# Fitting a helical minibinder to Endonuclease V

How can a small helical protein cover a greasy patch while satisfying the charges and exposed backbone around it? That is the problem posed by this site on Endonuclease V, a DNA repair enzyme, from a Deltaproteobacteria bacterium. All structures and binding effects here are computed, and none is measured in a laboratory.

Target sequence: MSVNIPIRRLERLKSLQKDLASKIIVRPLNIENGFIAGVDVSYNKDLGFCSVVVLRYPELEVINVYNAKRTVRFPYIPGFLSFREMPVVLKAFERVREDIFLIFCDGQGIAHPRGFGLASHIGVELNLPSIGCAKSRLVGEYSEPDSSRGSYSPLYYKDKVVGVVLRTRDGVSPVFVSIGNKIDIDSAVRYTLNCSRTRIPEPLRLAHHFVTEYRKRD

Starting binder: MSDYERKLEEARRLLSKAERKLRRIEDGVDDDDYSQFKHMKRAYAFLKSFLEKLEKSSPSGSPRQEMRAELLLEAAMELSSMVNQFRRSR

Modelled complex:
């Protein structure tokens, strides 16, 4: 159960993350109707569970839930946790029948020390638009946004805007929104707001709910 | 203070903060979240050991030593984020 891994392997994985980050595409996304997904992973010991929840956009009605589980082989290493999650995430997405135009991921996109968080990893691997929406900051500096829904402040890291700190609900803690892949920040803000009935976008709230229920049935 | 030493100092600060948060929530972790909680504790132990190894090294200014300090700091930042999100996920 040790997380003991040679430091040289972590150096190689960091190099891989930088290479993969170079494949991120930034562009506007303007799809008004279609299918979106939320994805979340939960663990019981060395078994990883993933749920992909497909919703109709903009209605936010659940269309399907796709589950997968796998034994996790990659050790627990902060900064590299997407490598643990990717196998079960890919397995769950193989089952998805709908033509997804956007994925919401619980975590960061480019707002990451190497510009390649979980949301970017998923988006690049699947070649799909993706948004990272996290409950807390990983990197960067910001001013607190105003308290009203829709208010946001830029998140600056290494002299670049890497995301926004977005108020999705009046007077509630903001979320940290960053580009994953094939989207720009203005589009990511718009989709995040349109998908948020509470603090957390519905795709992510539902993905968390279903993966928790899935793990409990096992 | 060198960039190397600054990175180690910041990594120590982040790891100390994460440990305190993990201790505060340990008695209240419900069964649904216990596996993730244990993952974070194990990650903390690994990164603490990594920090201690680097602290024993004399600063040399080598690119490899600097790369390892940067890797440790980045990993400590991610652990801190994981711990913060865990506490507020409900």
């Amino acid at each position: 159960m040790s997380v003991n891994i040679p430091i040289r392997r972590l150096e190689r994985l960091k190099s891989l993350q930088k290479d993969l980050a170079s494949k991120i595409i930034v562009r506007p996304l303007n799809i008004e109707n279609g299918f979106i997904a939320g994805v979340d992973v939960s663990y019981n010991k060395d078994l990883g569970f993933c749920s992909v929840v497909v919703l109709r956009y903009p209605e936010l009605e659940v269309i399907n839930v796709y589950n997968a589980k796998r034994t996790v082989r990659f050790p627990y290493i902060p900064g590299f946790l997407s490598f643990r999650e990717m196998p079960v995430v890919l397995k769950a997405f193989e089952r998805v029948r709908e033509d997804i135009f956007l994925i919401f991921c619980d975590g960061q996109g480019i707002a990451h020390p190497r510009g390649f968080g979980l949301a970017s990893h998923i988006g690049v691997e699947l070649n799909l638009p993706s948004i990272g929406c996290a409950k807390s900051r990983l990197v960067g500096e910001y001013s607190e946004p105003d308290s009203s829904r829709g208010s946001y402040s830029p998140l600056y890291y290494k002299d670049k805007v890497v995301g926004v700190v977005l108020r999705t609900r009046d007077g509630v803690s903001p979320v940290f929104v960053s580009i994953g892949n094939k989207i720009d920040i203005d589009s990511a803000v718009r989709y995040t707001l349109n998908c948020s009935r509470t603090r957390i976008p519905e795709p992510l709230r539902l993905a968390h709910h279903f993966v928790t229920e899935y793990r409990k049935r096992d | 203070m060198s960039d190397y030493e600054r990175k180690l100092e910041e990594a120590r600060r982040l790891l100390s903060k994460a440990e305190r948060k993990l201790r505060r929530i340990e008695d209240g972790v419900d069964d649904d979240d216990y596996s993730q909680f244990k993952h974070m504790k194990r990650a903390y132990a690994f990164l603490k050991s990594f920090l201690e190894k680097l602290e024993k090294s004399s600063p040399s200014g080598s690119p490899r030593q600097e790369m390892r300090a940067e890797l440790l700091l980045e990993a400590a930042m991610e652990l801190s984020s994981m711990v913060n999100q865990f506490r507020r996920s409900r």

The binder meets the target through its second and third helices. Each design makes replacements in the reference, the best binder so far, and is compared with it.

## A75S

Is this binder improved by A75S?

Result: It appears so in the prediction. Ala75, in binder helix 3, rests against the target's Pro78. Serine keeps that contact and hydrogen-bonds to the proline's backbone, probably helping by adding a polar partner with little extra bulk. This design becomes the reference.

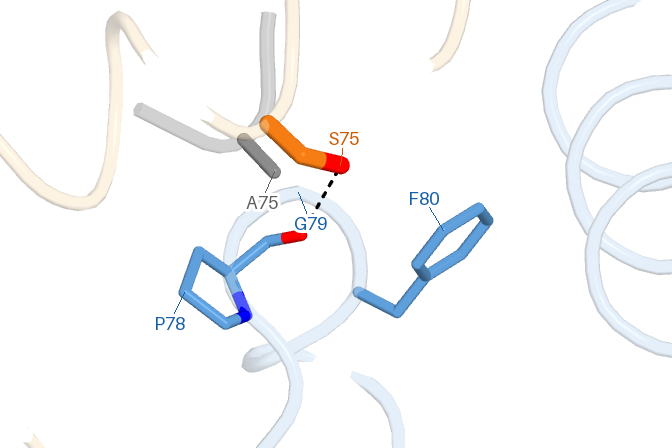
A75S beside target Pro78, Gly79 and Phe80, with the old side chain gray, the new one orange and target residues blue. Here and below, any dashes link polar atoms that lie close in one sampled model; a bond that most other predictions lack is treated as absent in the text.

## F46L + R68N + L71R

What's the verdict on F46L + R68N + L71R?

Result: Unfavourable, with far weaker predicted binding and no reliable pose. In the reference, binder Phe46 and Leu71 cover target Leu10, Leu71 also meets Phe80, and Arg68 pairs with target Glu11. Burying arginine among hydrophobic residues is a plausible cost, but the replacements cannot be judged separately.

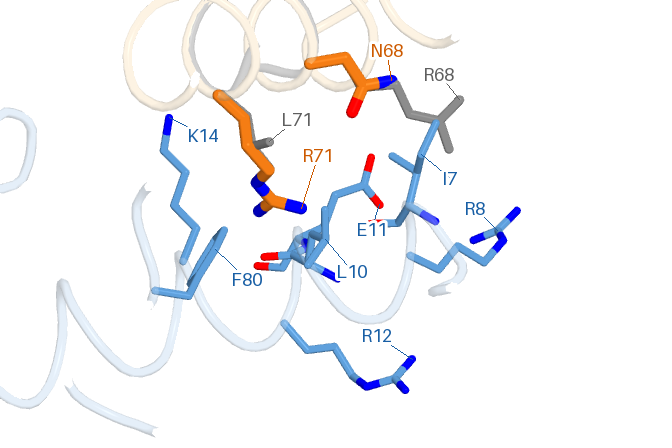
L71R and R68N laid onto the earlier pose, near target Leu10, Glu11 and Phe80.

## E74T + Q85R

Is binding to the target preserved in the E74T + Q85R variant?

Result: No, predicted binding falls sharply, and no dependable complex emerges. Binder Glu74 forms salt bridges with target Lys14 and Arg114, which neutral threonine cannot reproduce. Replacing Gln85, beside target Ser136, with arginine also brings positive charge to a basic loop. Either could be responsible.

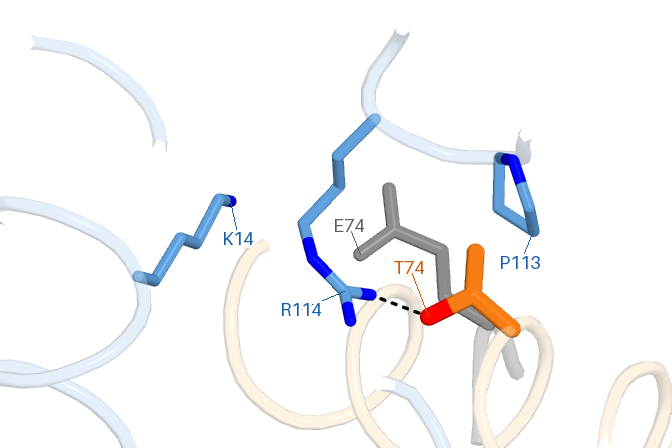
E74T with target Lys14, Pro113 and Arg114.

## H39D + K53I

Is this binder improved by H39D + K53I?

Result: It appears not; predicted binding is much worse. In binder helix 2, Asp39 keeps histidine's contact with target Tyr76 and gains a salt bridge to Arg84, while position 53 has no lasting contact before or after. However, binder Gln36 releases Tyr76 and Arg42 loses its hydrogen bond to target Met1, possibly outweighing the new charge pair.

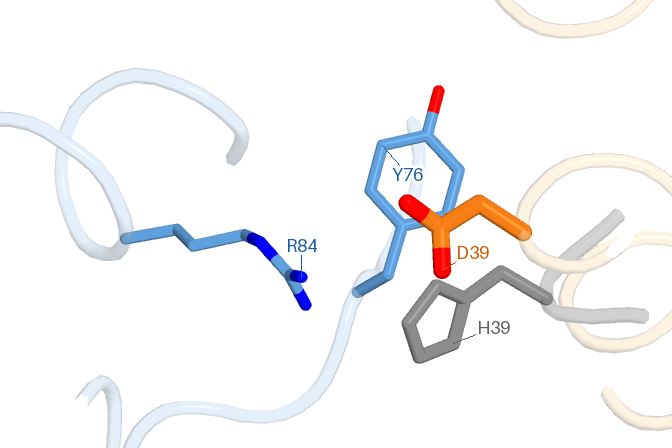
H39D with target Tyr76 and Arg84.

## R42S + A43G + Q85D

What's the verdict on R42S + A43G + Q85D?

Result: Favourable: predicted binding improves. The direct contacts do not explain it, since binder positions 42, 43 and 85 loosen their hold on the target's N-terminus, Pro78 and Ser136, respectively. Smaller side chains may let helix 2 settle, as binder Ser35 and His39 now reach target Tyr43. All three replacements carry forward.

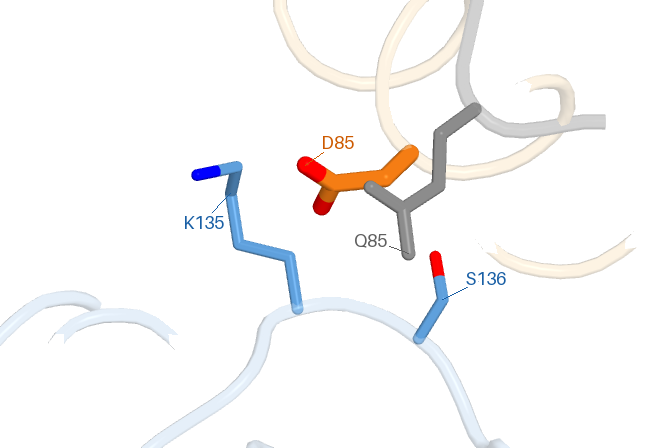
Q85D with target Lys135 and Ser136.

## E70R + M77A + D85E

Does the E70R + M77A + D85E variant preserve binding?

Result: No, it is predicted to be greatly reduced, with no trustworthy pose. Binder Glu70 pairs with target Lys14, which arginine would be expected to repel. Alanine also removes the bulk that binder Met77 lays against target Val139, and glutamate lengthens the acid near Lys135. Their individual effects are unresolved.

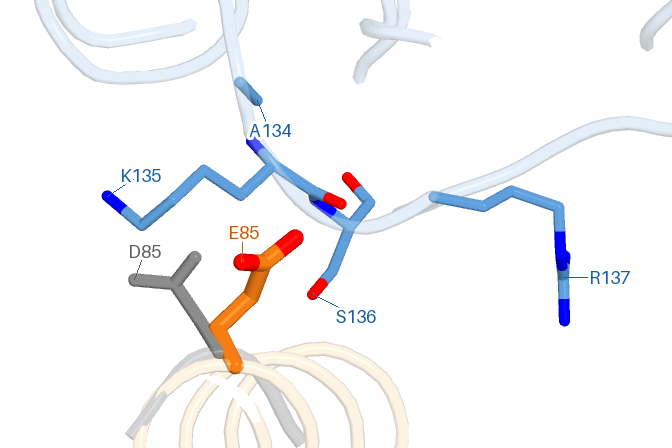
D85E laid onto the earlier pose, near target Lys135, Ser136 and Arg137.

## E70D + E78D + S81A

Is this binder improved by E70D + E78D + S81A?

Result: It appears not; computed binding worsens greatly. Binder Asp78 retains glutamate's contacts, including a hydrogen bond to the target's Gly79 backbone. But the shorter Asp70 loses the salt bridge to target Lys14, and Ala81 cannot make serine's hydrogen bond to the Arg137 backbone. Reach seems to matter alongside charge.

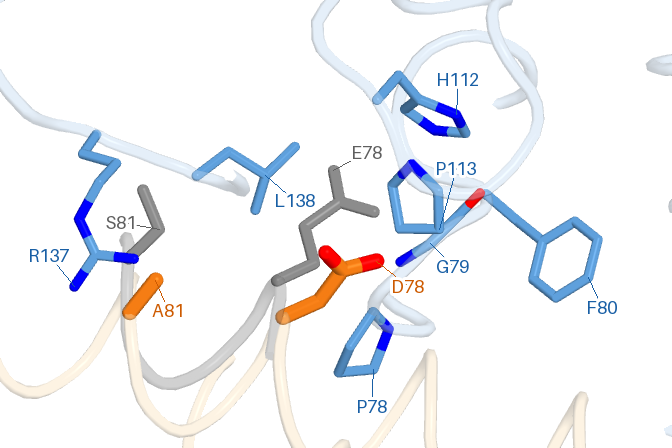
E78D and S81A with target Pro78, Gly79, Arg137 and Leu138.

## H39N + R68H

What's the verdict on H39N + R68H?

Result: Favourable, with stronger predicted binding. Binder Asn39 gives up target Tyr43 and Lys45, stays against Tyr76 and hydrogen-bonds to Arg84. Binder His68 keeps target Ile7 and exchanges the Glu11 salt bridge for a hydrogen bond, perhaps relieving repulsion from nearby Arg8. Both replacements join the reference.

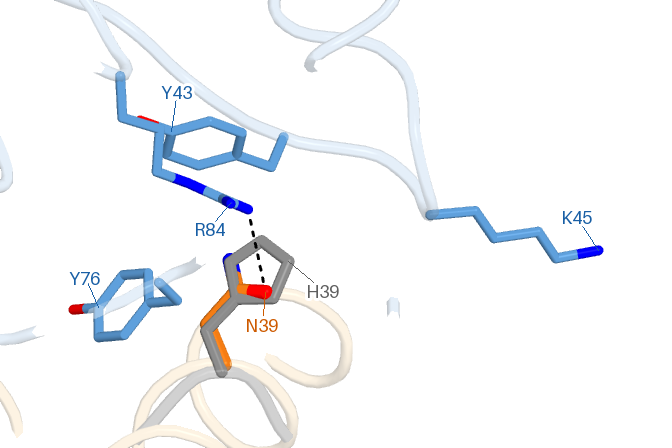
H39N with target Tyr43, Lys45, Tyr76 and Arg84.

## D85G

Is binding preserved in the D85G variant?

Result: Yes, essentially preserved in the prediction. In this reference, binder Asp85 hydrogen-bonds to target Ser136, which glycine only brushes. Binder Ser81 picks up hydrogen bonds to Ser136, possibly compensating. Asp85 stays.

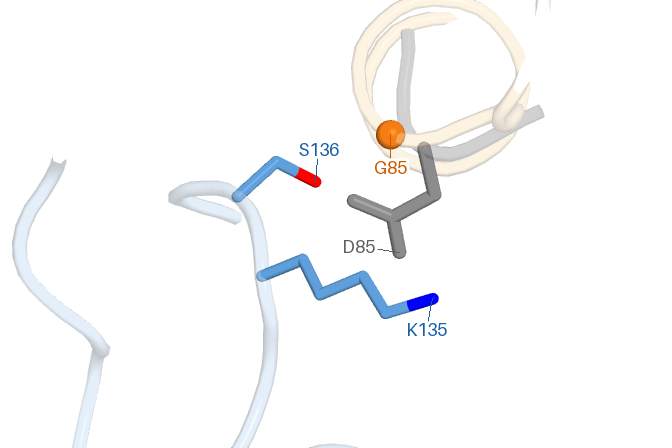
D85G with target Lys135 and Ser136.

## F50V + M67K

Is this binder improved by F50V + M67K?

Result: It appears not; predicted binding drops steeply. Binder Phe50 covers target Ile7, which valine scarcely reaches. Binder Lys67 largely loses methionine's contact with target Glu11 and forms no salt bridge. The pose shifts, and lost hydrophobic cover is one likely cost.

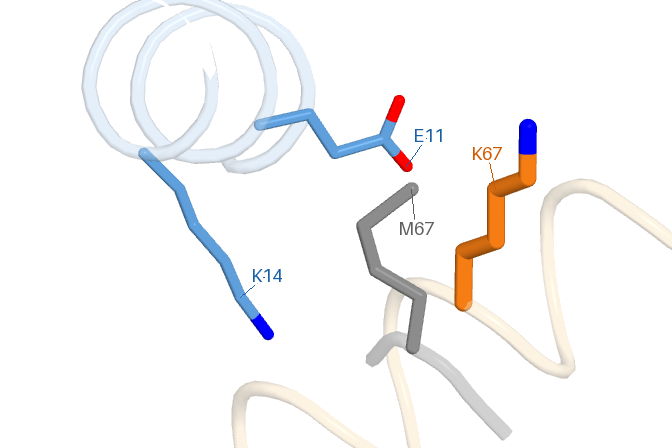
M67K with target Glu11 and Lys14.

## Q36E + E78S

What's the verdict on Q36E + E78S?

Result: Favourable: modelled binding improves. The binder repositions, with residue 36 moving its hydrogen bond from target Tyr76 to Ser136, and residue 78 from the Gly79 backbone to that of Leu138. Binder Ser81, Met82 and Asp85 gain packing along the same target loop, suggesting a closer fit there. This design becomes the reference.

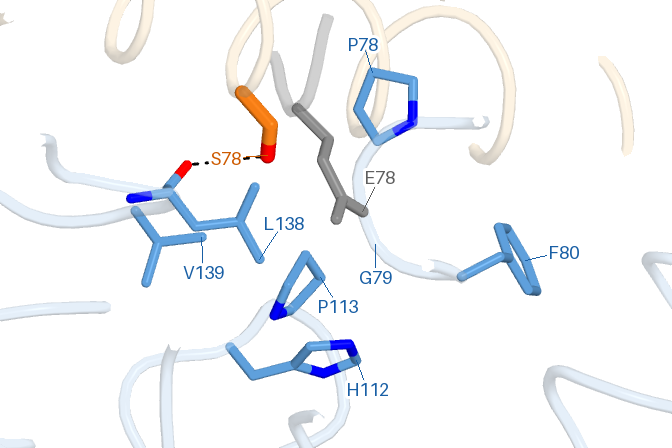
E78S with target Pro78, Gly79 and Leu138.

## L71I + F86L + S89R

Is binding preserved in the L71I + F86L + S89R variant?

Result: Preserved and improved, by prediction. Binder Ile71 keeps target Leu10 and Phe80 and adds Lys14, while position 86 remains peripheral. Unlike serine, binder Arg89 hydrogen-bonds to target Ser136 and the Lys135 backbone, which may offset the positive charges nearby. The three carry forward together.

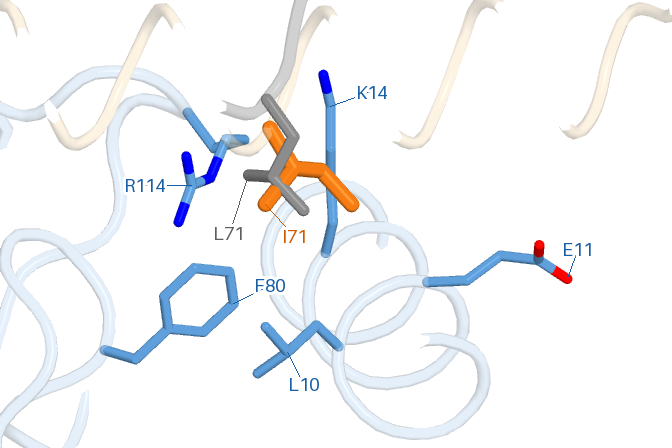
L71I with target Leu10, Lys14 and Phe80.

## K53E + M67D + S78G

Is this binder improved by K53E + M67D + S78G?

Result: It appears not; predicted binding hardly changes. Binder Glu53 loses lysine's hydrogen bond to target Asn4, and Gly78 loses serine's to Leu138. Binder Asp67 gains a salt bridge to target Lys14 but sits near the like-charged Glu11. Gains and losses may cancel, and the reference stands.

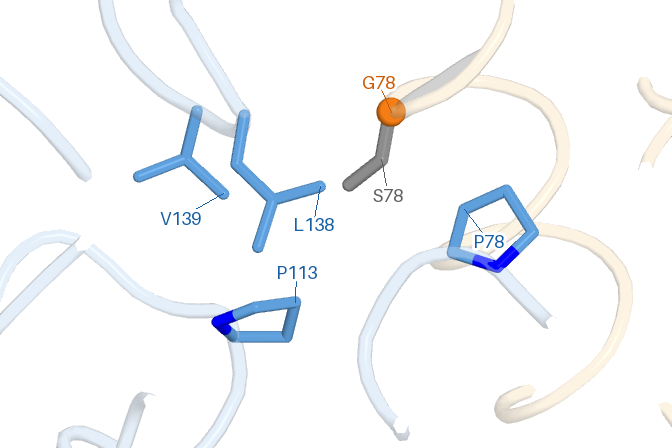
S78G with target Pro78 and Leu138.

## R64Q + L79Y + D85S

What's the verdict on R64Q + L79Y + D85S?

Result: Unfavourable, with much weaker predicted binding. Binder Gln64 turns the salt bridge with target Glu11 into a hydrogen bond, and the bulkier Tyr79 still meets Pro78. Binder Ser85 loses aspartate's contacts with target Arg137 and Phe176. Aspartate may matter more in this pose than when glycine replaced it, though it is not tested alone here.

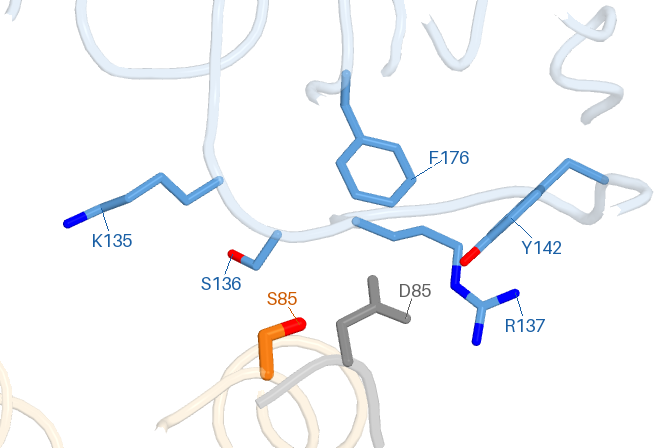
D85S with target Ser136, Arg137 and Phe176.

## R64E

Does the R64E variant preserve binding?

Result: Yes, computed binding is about the same. Binder Arg64 lies between target Arg8 and Glu11, attracted by one and repelled by the other. Glutamate loses the Glu11 salt bridge and exchanges one repulsion for another, so this position seems to contribute little overall. Arg64 stays.

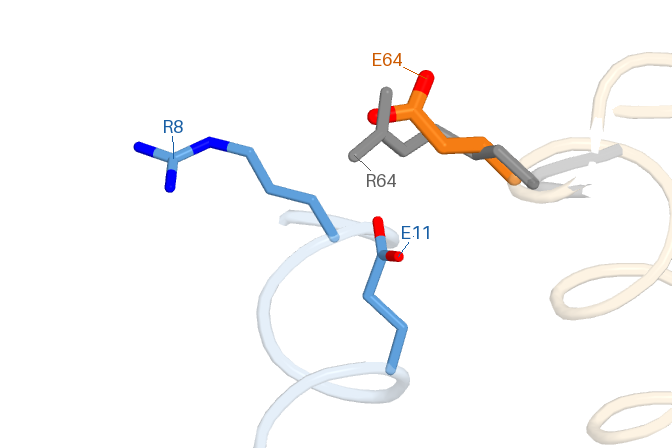
R64E with target Arg8 and Glu11.

## L47R + M77L + L79F

Is this binder improved by L47R + M77L + L79F?

Result: It appears not; predicted binding is far worse and the pose is unresolved. Binder Leu47 and Leu79 both contact target Pro78, while Met77 only grazes Leu138. A charge and a larger ring may crowd the proline.

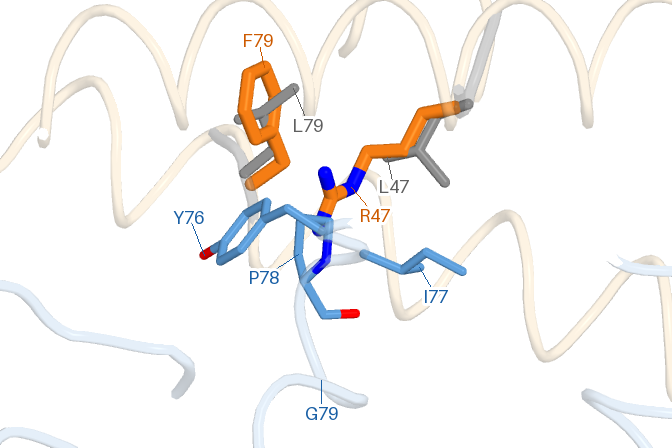
L47R and L79F laid onto the earlier pose, around target Tyr76, Ile77 and Pro78.

## L47N + S78Q

What's the verdict on L47N + S78Q?

Result: Unfavourable, with a large predicted loss of binding. Binder Asn47 leaves target Pro78, and Gln78 abandons serine's hold on Leu138 to rest on that proline. Binder Ser75 loses its hydrogen bond and Leu79 its packing there, suggesting that the whole arrangement around Pro78 is disturbed.

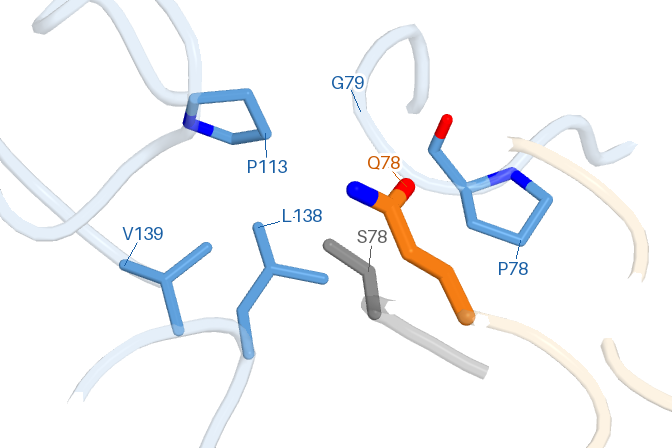
S78Q with target Pro78, Gly79 and Leu138.

## K53Q + E74L + L79V

Is binding preserved in the K53Q + E74L + L79V variant?

Result: No, predicted binding is greatly reduced, and the pose shifts. Binder Val79 still touches target Pro78, and Gln53 keeps Ile7 but loses Asn4. Binder Leu74 forfeits the salt bridges to target Lys14 and Arg114. As with E74T, losing this acid is a likely cause, though other replacements accompany it.

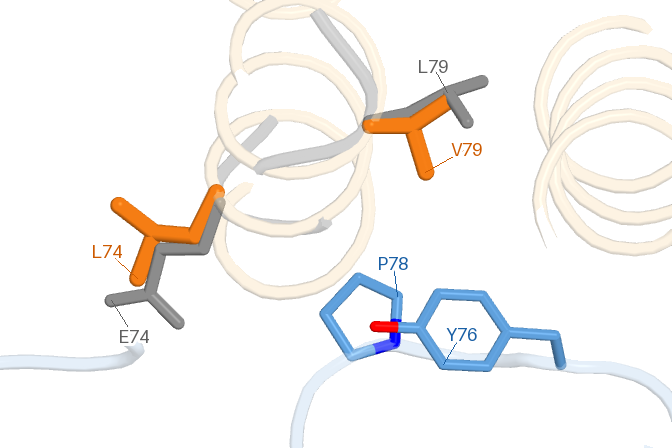
E74L and L79V, with the old binder laid onto the new pose near target Tyr76 and Pro78.

## What the target wants

The best design is the one completed by L71I + F86L + S89R. It also carries Q36E, H39N, R42S, A43G, R68H, A75S, E78S and Q85D, and is predicted to bind far better than the start, with a confidently modelled interface.

Final binder: MSDYERKLEEARRLLSKAERKLRRIEDGVDDDDYSEFKNMKSGYAFLKSFLEKLEKSSPSGSPRQEMHAEILLESAMSLSSMVNDLRRRR

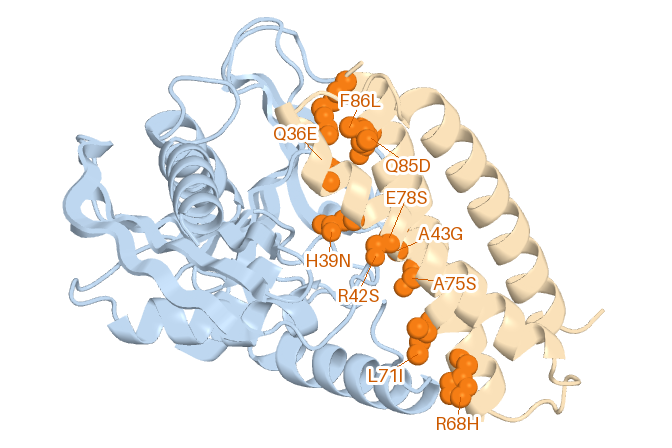
The final complex, with the target pale blue, the binder pale orange and side chains that differ from the start as orange spheres.

The predictions favor a hydrophobic centre, with binder Phe46, Phe50 and Ile71 over the target patch of Ile7, Leu10 and Phe80, and Leu47 and Leu79 against Pro78. Beside it, they favor glutamate at binder positions 70 and 74, facing target Lys14 and Arg114. Serine at binder position 75, the only gain isolated to one replacement, supplies a hydrogen bond to the Pro78 backbone.

Along the target loop from Lys135 to Leu138, the favored pose has a small residue at binder position 78, with Glu36, Asp85 and Arg89 as polar partners. Binder Asn39 and His68 suit target Tyr76 and Glu11, while position 64 tolerates either charge.

The predictions argue against shrinking the binder's central aromatics, putting polar residues at 47 or 71, removing the acid at 74, or shortening or reversing the one at 70. These cautions come from combined replacements, so the cost of each remains an inference.